# Fitting a minibinder to a HicB-like antitoxin

Our binder covered an exposed strand edge, the face of a neighbouring helix and the loop just beyond it. That surface belonged to a bacterial protein with a HicB-like antitoxin domain. Every structure and binding outcome here came from prediction, and nothing was measured.

The target: MRYTVVFSRCRDRGYQAYFPAFPEITVWYPTERQCRTAAPAALAVHLEGLRALGEPVPDDVEVVQSHVSVPV

The 86-residue starting binder: MRRVRFRRIAVEGDVLHVQLDVDGIRMHYRIPLTREEVRALPAPEASVDDDGVAEIRLRSGSTVRAEADNPLVVIRALLFLARRLR

The two are predicted to dock like this:
Amino acid sequence: MRYTVVFSRCRDRGYQAYFPAFPEITVWYPTERQCRTAAPAALAVHLEGLRALGEPVPDDVEVVQSHVSVPV
Amino acid sequence: MRRVRFRRIAVEGDVLHVQLDVDGIRMHYRIPLTREEVRALPAPEASVDDDGVAEIRLRSGSTVRAEADNPLVVIRALLFLARRLR
């Protein structure tokens, strides 16, 4: 089972992981390496919780990244 | 069985924030609330003791200790109380 995860740098130079299919959860760690290691474990915890409650598990939400330029 | 330690439970704006450790994994739940849910939740709605156990204050003035191996149980309980207290 595969889900999209997005890593971004946080304001205190840590890293955040969020899951488009599960906007309710995020993971934050001081380093990218820690965050990349923790992300799949955190998602596993959340999925286990949903299944134990009989809650639906959503399909993946794919993310397409791009850039836009703005004047100034 | 997973070990859950709550670190913070608070309502900020229209979002319920639940910060916790599950088996040493730091997680943050952000649950959008409806306007009715924000109005119904007493502030502060829940507290966390030094051992990471959540305490939920009922309208009777009693508190309930929320010890769960599934953090969604505590989150659902808070939302249920919010919907019942309006």
């Amino acid at each position: 089972m595969r889900y999209t995860v997005v890593f971004s740098r946080c304001r205190d130079r840590g890293y955040q992981a969020y899951f488009p299919a599960f906007p309710e959860i995020t993971v934050w760690y001081p380093t990218e390496r820690q965050c990349r290691t923790a992300a799949p474990a955190a998602l596993a915890v959340h999925l286990e919780g949903l299944r134990a409650l009989g809650e639906p598990v959503p399909d993946d939400v794919e993310v397409v990244q791009s850039h836009v330029s703005v004047p100034v | 069985m997973r070990r859950v330690r709550f670190r913070r439970i608070a309502v900020e704006g229209d979002v319920l924030h639940v910060q916790l450790d599950v088996d040493g994994i730091r997680m943050h739940y952000r649950i959008p609330l409806t306007r009715e849910e924000v109005r119904a939740l007493p502030a502060p709605e829940a507290s966390v003791d030094d051992d990471g156990v959540a305490e939920i204050r009922l309208r009777s003035g009693s508190t309930v200790r929320a010890e769960a191996d599934n953090p969604l149980v505590v989150i659902r309980a808070l939302l249920f109380l919010a919907r019942r207290l309006r």

The binder's third strand paired with the target's edge, while its second helix lay near target G49 and L53. A script chose the replacements, making each variant from the best design so far, which we will call the template.

## 1. I25E + N70Q

Binder I25 rested on target A41 and A42, and binder N70 hydrogen-bonded to the backbone of target G49. With both replaced, the modelled interface deteriorated. Q70 kept that bond, but E25 left the alanines for target Y29 and A38. A carboxylate probably suited their methyl groups poorly.

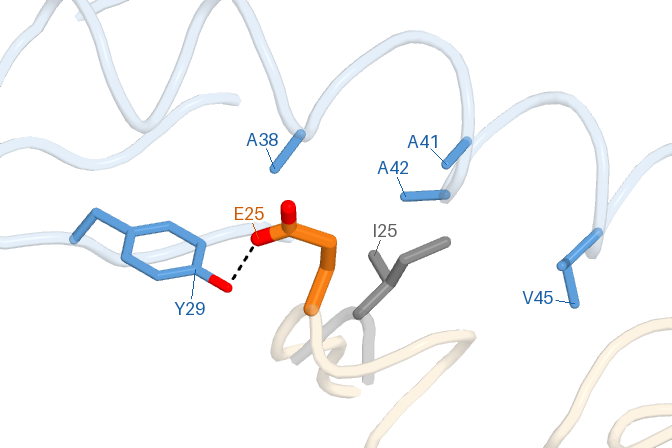
I25E near target Y29, A38, A41 and A42, with the old side chain gray, the new one orange and target residues blue. Throughout, dashed lines are the polar contacts of just the one model drawn; some don't hold up in repeat predictions, and the text doesn't count them.

## 2. I31V + N70D

Binder I31 only grazed target E24, while N70 held target G49. These replacements were predicted to impair binding. V31 lost touch, D70 gave up the hydrogen bond, and binder Y29 slipped off target E24. Small losses at both ends of the site may have added up.

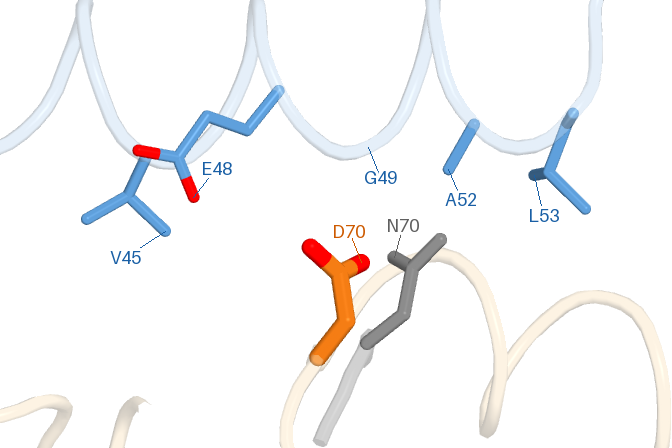
N70D near target E48, G49 and A52.

## 3. L72D + R76H

Binder L72 nestled among target H46, G49, L50 and L53, and R76 touched target L53 while forming a salt bridge to target E55. The modelled interface deteriorated sharply. D72 made no lasting contact, H76 kept only L53, and binder N70 lost G49. The likely costs were a charge in a hydrophobic patch and a broken ion pair.

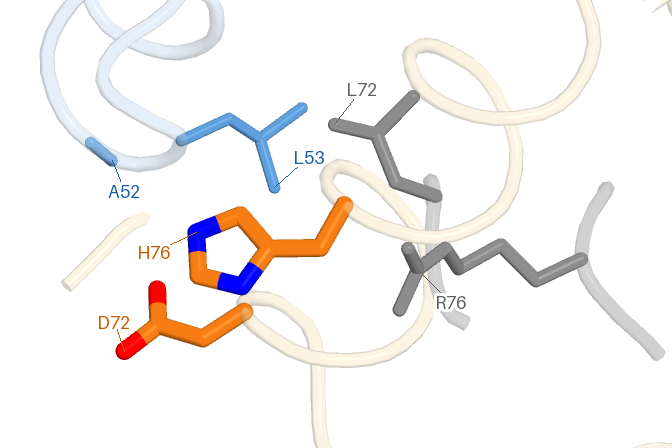
L72D + R76H near target A52 and L53, with the old binder laid onto the new pose.

## 4. R2H + R26Q + N70Y + L72F

Binder R2 formed a salt bridge with target E48, R26 made a backbone hydrogen bond with target Y29, and N70 and L72 met around target G49. This set was expected to hurt. H2 traded the salt bridge for a hydrogen bond, Y70 lost its bond to G49, and F72 no longer touched that glycine. Added packing, including Y70 on target A52, apparently did not compensate.

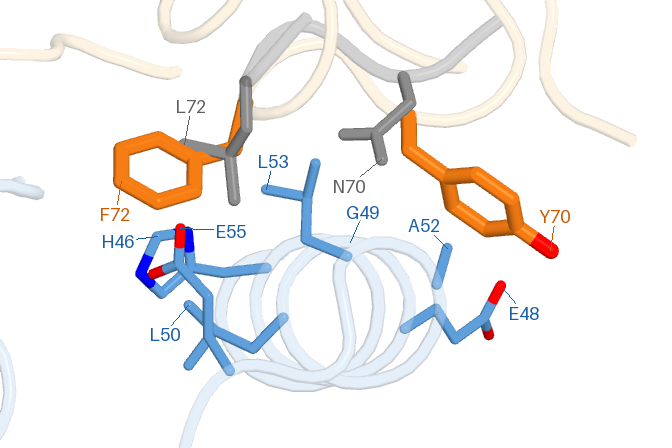
L72F + N70Y near target H46, G49, A52 and L53.

## 5. V22M + R26M

In the binder's second strand, V22 touched target V45; in its third, R26 bonded to target Y29. The two methionines were predicted to impair binding severely. Yet both contacts survived, and only binder R2's packing on target E48 disappeared. The contacts did not explain so large a loss.

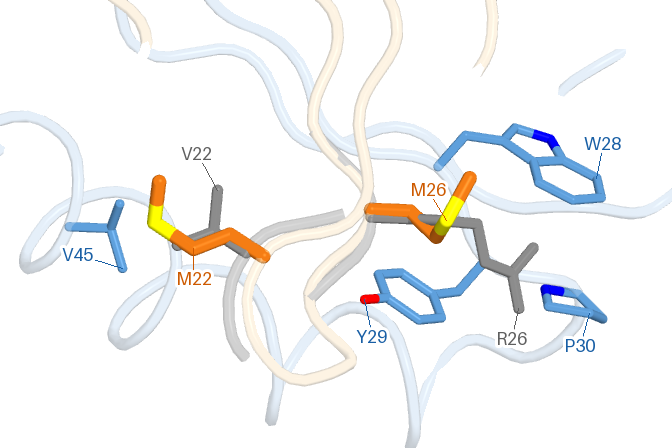
R26M + V22M near target W28, Y29 and V45.

## 6. R26Q + H28E

Along the paired strand, binder R26 and H28 made backbone hydrogen bonds with target Y29 and T26. Predicted binding was essentially unchanged. Both bonds persisted, and E28 added a salt bridge to target R13 without net benefit. Exposed ion pairs often earn little, because water already satisfies the charges.

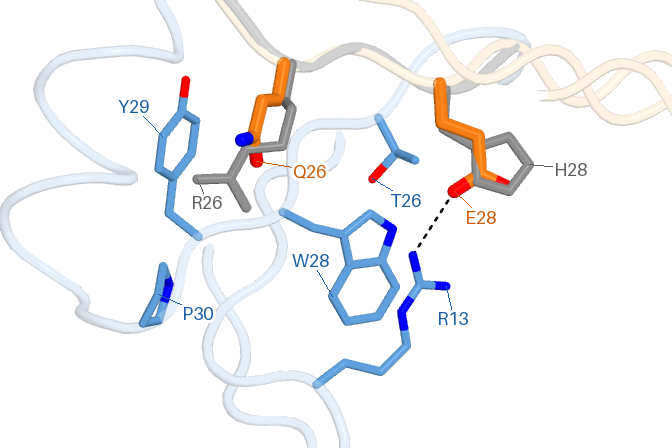
H28E + R26Q near target R13, T26 and Y29.

## 7. R26M + Y29F + N70V + L72Y

Binder Y29 lay against target E24, I25 and H46, hydrogen-bonding to the histidine. R26 held the target's strand, and N70 and L72 its helix. Here the modelled interface deteriorated badly. F29, lacking the hydroxyl, kept only target I25; V70 lost contact, Y72 kept only target G49, and binder R76's salt bridge broke. Several weakened anchors probably shared the blame.

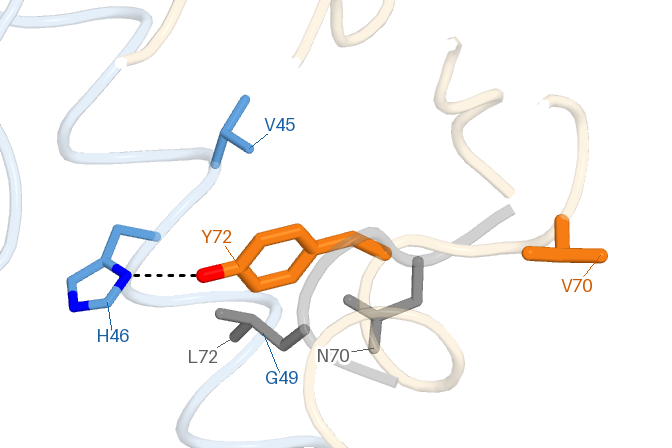
L72Y + N70V near target V45, H46 and G49, with the old binder laid onto the new pose.

## 8. G24D + R26P + S62A + A68S

Binder G24 brushed target Y29 and R26 bonded to it, while S62 and A68 had no stable partner on the target. The combination was expected to hurt. P26 touched that tyrosine but lost the hydrogen bond. Proline has no backbone NH, so it plausibly interrupted the strand pairing.

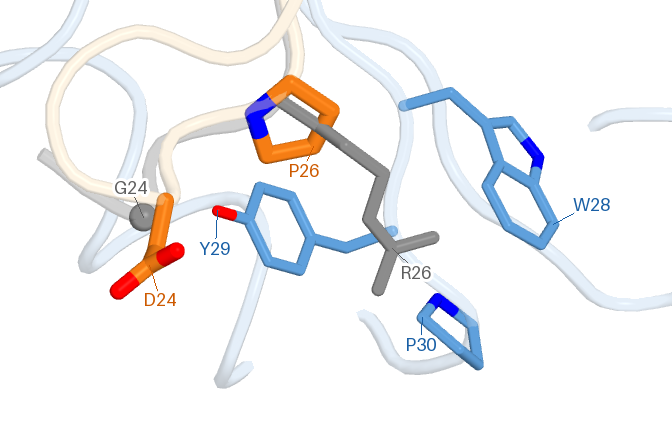
R26P + G24D near target W28, Y29 and P30.

## 9. R2Q + V22R + M27K + H28Y

Binder R2, V22 and M27 converged on target V45, and H28 paired with target T26. Binding was predicted to be greatly impaired, and no reliable docking emerged. Two new positive charges facing a nonpolar stretch of helix were a likely cause.

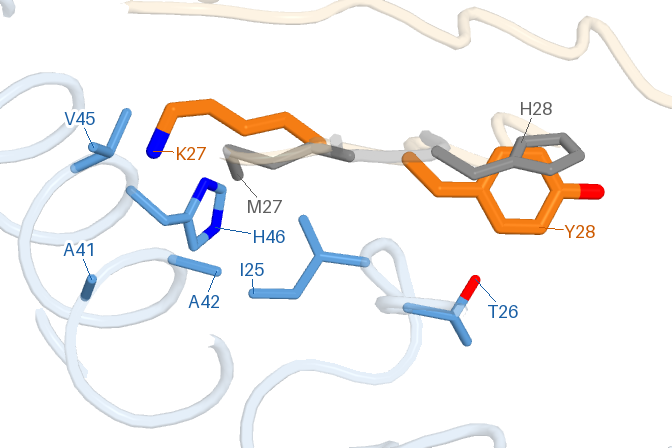
M27K + H28Y near target T26, A42 and V45, with the variant laid onto the template's pose.

## 10. I25V + N70I

Binder I25 covered target A41 and A42, and N70 bonded to target G49. The modelled interface deteriorated markedly. V25 retained both alanines, but I70 made no lasting contact, and binder L72 moved from target L50 and L53 toward V45. A branched residue just before the binder's helix may have displaced that leucine.

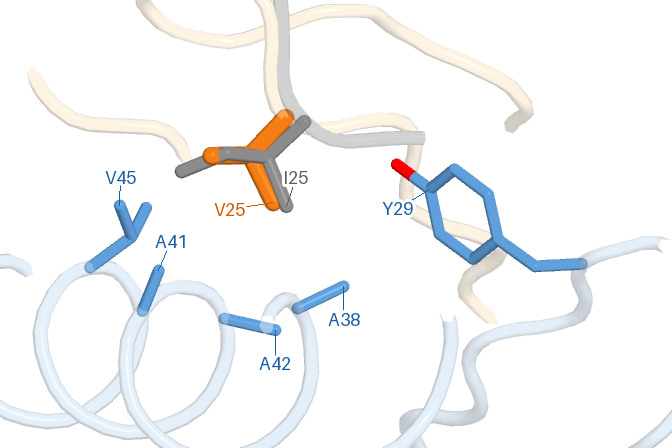
I25V near target A41 and A42.

## 11. I25K + H28Q + Y29H + V73F

Binder I25 met the target's alanines, H28 paired with target T26, Y29 bonded to target H46, and V73 skimmed target L53. These replacements were expected to hurt badly. The binder could not be placed with confidence. A charge at position 25 and a shorter ring at 29 were reasonable suspects, though neither was tested alone.

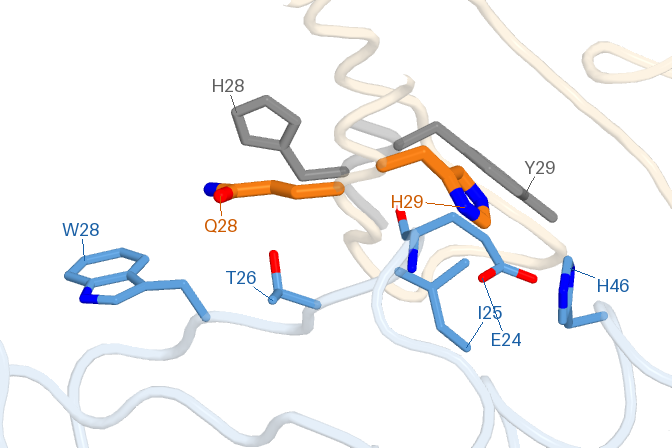
Y29H + H28Q near target I25, T26 and H46, with the variant laid onto the template's pose.

## 12. H28W + L41F + S62A + N70S

Binder H28 paired with target T26 and N70 bonded to target G49; L41 and S62 made no stable contact. The modelled interface improved, and this variant became the template.

W28 preserved the backbone pairing, while S70 only grazed G49, so the old hydrogen bond there was dispensable. Binder G24 gained a backbone bond to target Y29, and binder P71 and V73 settled on target V45 and L53, although R2 lost some packing. Perhaps the small serine let the helix seat better, or tryptophan favored the strand, but no single replacement could be credited.

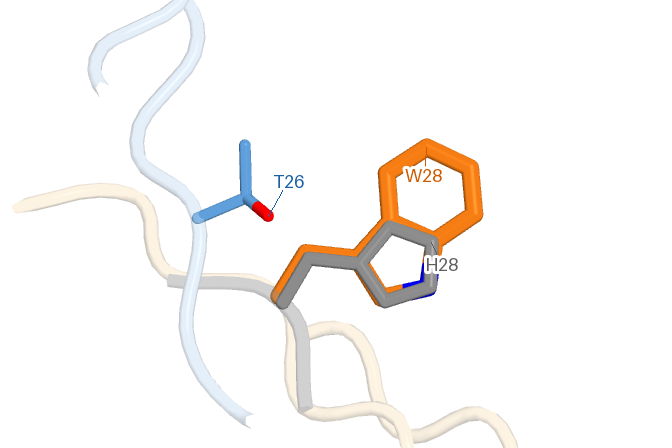
H28W beside target T26.

## 13. V22T + R26D + M27R + S70P

In the new template, M27 touched target I25, A42 and V45. V22 shared that valine, R26 held target Y29, and S70 brushed target G49. The set was predicted to impair binding drastically, leaving no dependable pose. As in variant 9, a charge at binder position 27 may have been too costly to bury.

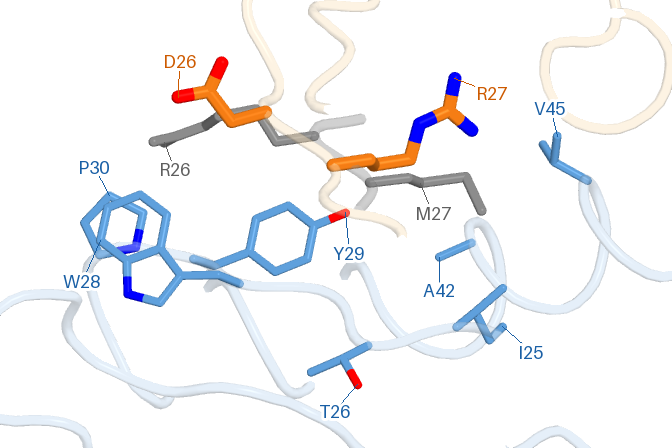
M27R + R26D near target I25, Y29, A42 and V45.

## 14. R30M + S70A + L72F + R76F

Binder R30 bonded to target E24 and T26, while S70, L72 and R76 lined the target from H46 to E55. The modelled interface deteriorated steeply, and the binder shifted. M30 kept the backbone bond to E24, but F72 left target L50 and L53, and F76 could not form the salt bridge. Two bulky rings probably forced a different seating.

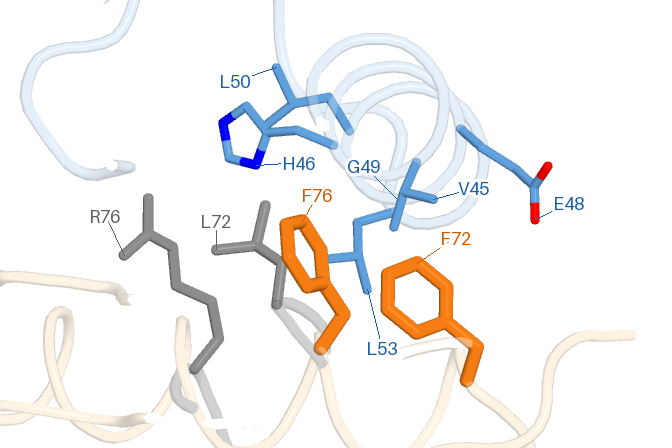
L72F + R76F near target V45, H46, G49 and L53, with the old binder laid onto the new pose.

## 15. R2H + W28Q + L72T + R76W

Binder R2 and R76 paired with target E48 and E55, W28 with target T26, and L72 filled its patch on the target helix. The replacements were expected to hurt considerably. Q28 kept the backbone bond, but both salt bridges vanished, and T72 lost target L50 and L53. Its new hydrogen bond to target H46 was apparently a poor exchange.

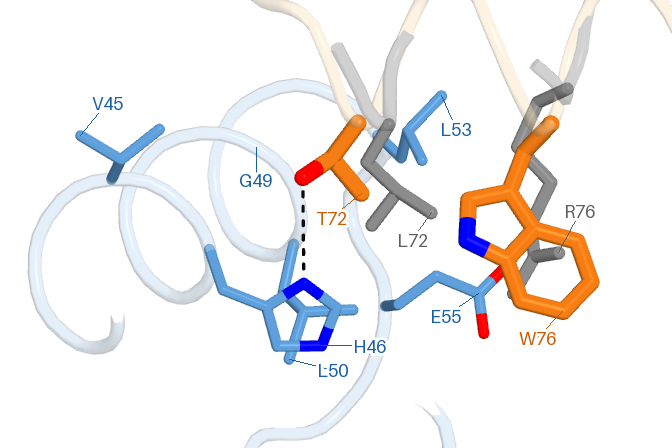
L72T + R76W near target H46, L50, L53 and E55.

## 16. I25Q + I31K

These binder isoleucines flanked the strand pairing, I25 on target A41 and A42 and I31 on target E24. Replacing them was predicted to impair binding severely. No trustworthy complex emerged, suggesting that the strand needed nonpolar packing as well as backbone bonds.

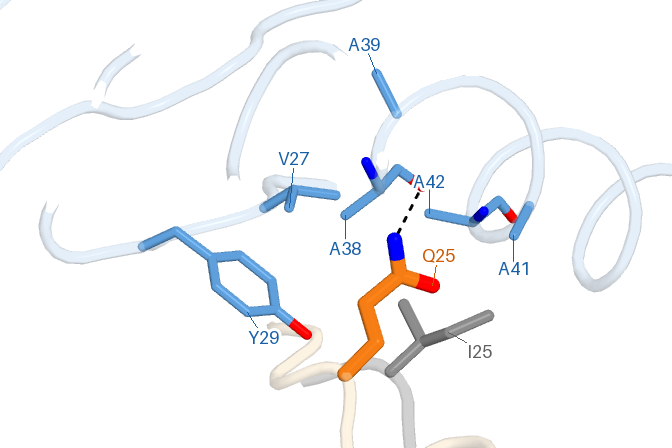
I25Q near target Y29, A41 and A42.

## 17. R26F + Y29N

Binder R26 held target Y29, while the binder's own Y29 spanned target I25 and H46. This pair was expected to hurt greatly, and the binder's position became uncertain. Asparagine was probably too short to bridge the target's strand and helix, though F26 may have contributed.

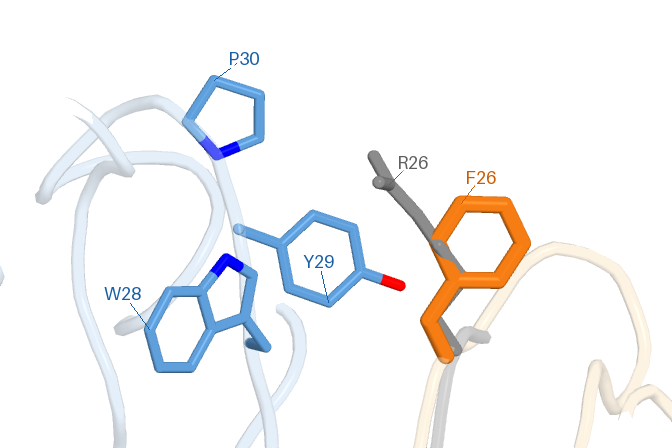
R26F near target W28, Y29 and P30.

## 18. L72Y + R76P

Binder L72 and R76 both touched target L53, and R76 also reached target E55. The modelled interface deteriorated dramatically. Y72 left the leucine's patch for target E48 and A52, and P76 lost the salt bridge. The ring was probably too large, and proline may have distorted the binder's helix.

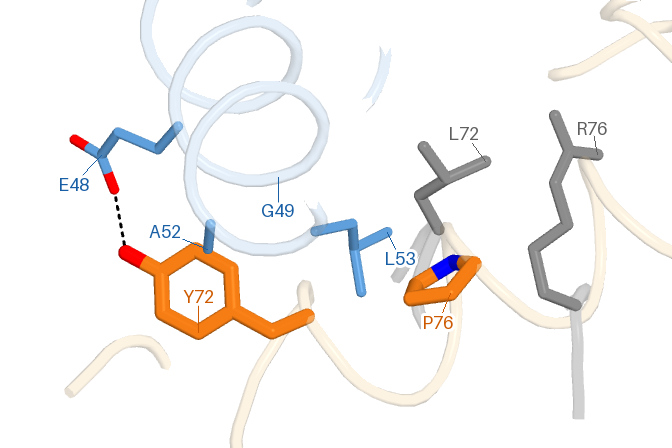
L72Y + R76P near target E48, A52 and L53, with the old binder laid onto the new pose.

## 19. Q19L + A40L

Neither Q19, in the binder's second strand, nor A40, in its first helix, consistently touched the target. The two leucines were predicted to improve binding and were carried forward. Neither gained a target contact, and binder R2 and R26 even lost some packing. The contacts did not explain the gain; a better-packed binder fold was one possibility.

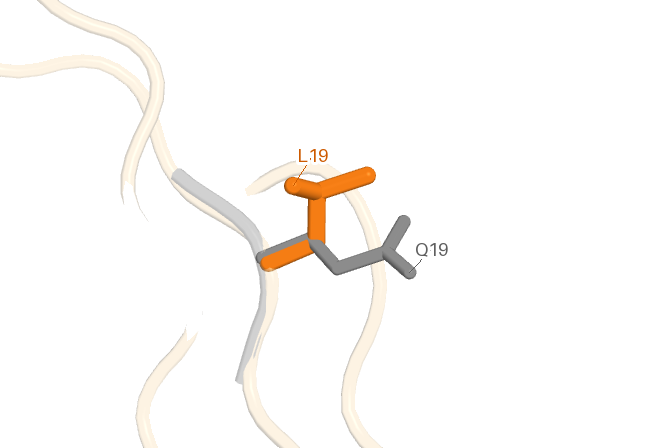
Q19L, with no target residue close enough to be drawn.

## What the predictions favored

Variant 19 was the best overall, with a confidently modelled interface, greatly improved over the start. It carried Q19L + H28W + A40L + L41F + S62A + N70S.

The final binder: MRRVRFRRIAVEGDVLHVLLDVDGIRMWYRIPLTREEVRLFPAPEASVDDDGVAEIRLRSGATVRAEADSPLVVIRALLFLARRLR

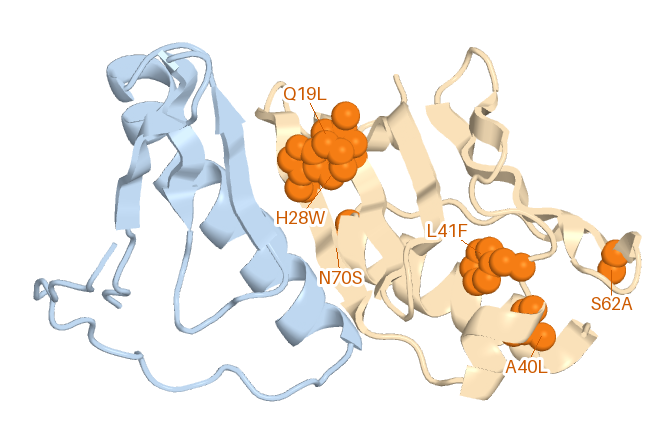
The final complex, with the target pale blue, the binder pale orange and side chains that differ from the start as orange spheres.

So what did this target want? The predictions favored a binder strand whose positions 26, 28 and 30 made backbone bonds with target Y29, T26 and E24, with some freedom in the side chain at 28. Beside it, nonpolar V22, I25 and M27 covered target A41, A42 and V45, and a tyrosine at binder position 29 offered both ring and hydroxyl to target H46.

On the binder's helix, they favored leucine at 72 against target H46, G49, L50 and L53, supported by P71 and V73, and arginine at 76 for target E55. Serine was accepted at 70. An arginine near the binder's N-terminus paired with target E48, first R2 and finally R3.

Because replacements came in groups, the warnings remained inferences: avoid charged or polar residues at binder positions 25 and 27, proline in the paired strand, aromatic or polar residues at 72, and the loss of binder Y29 or R76. Both predicted gains left the main side-chain anchors intact and changed the binder around them.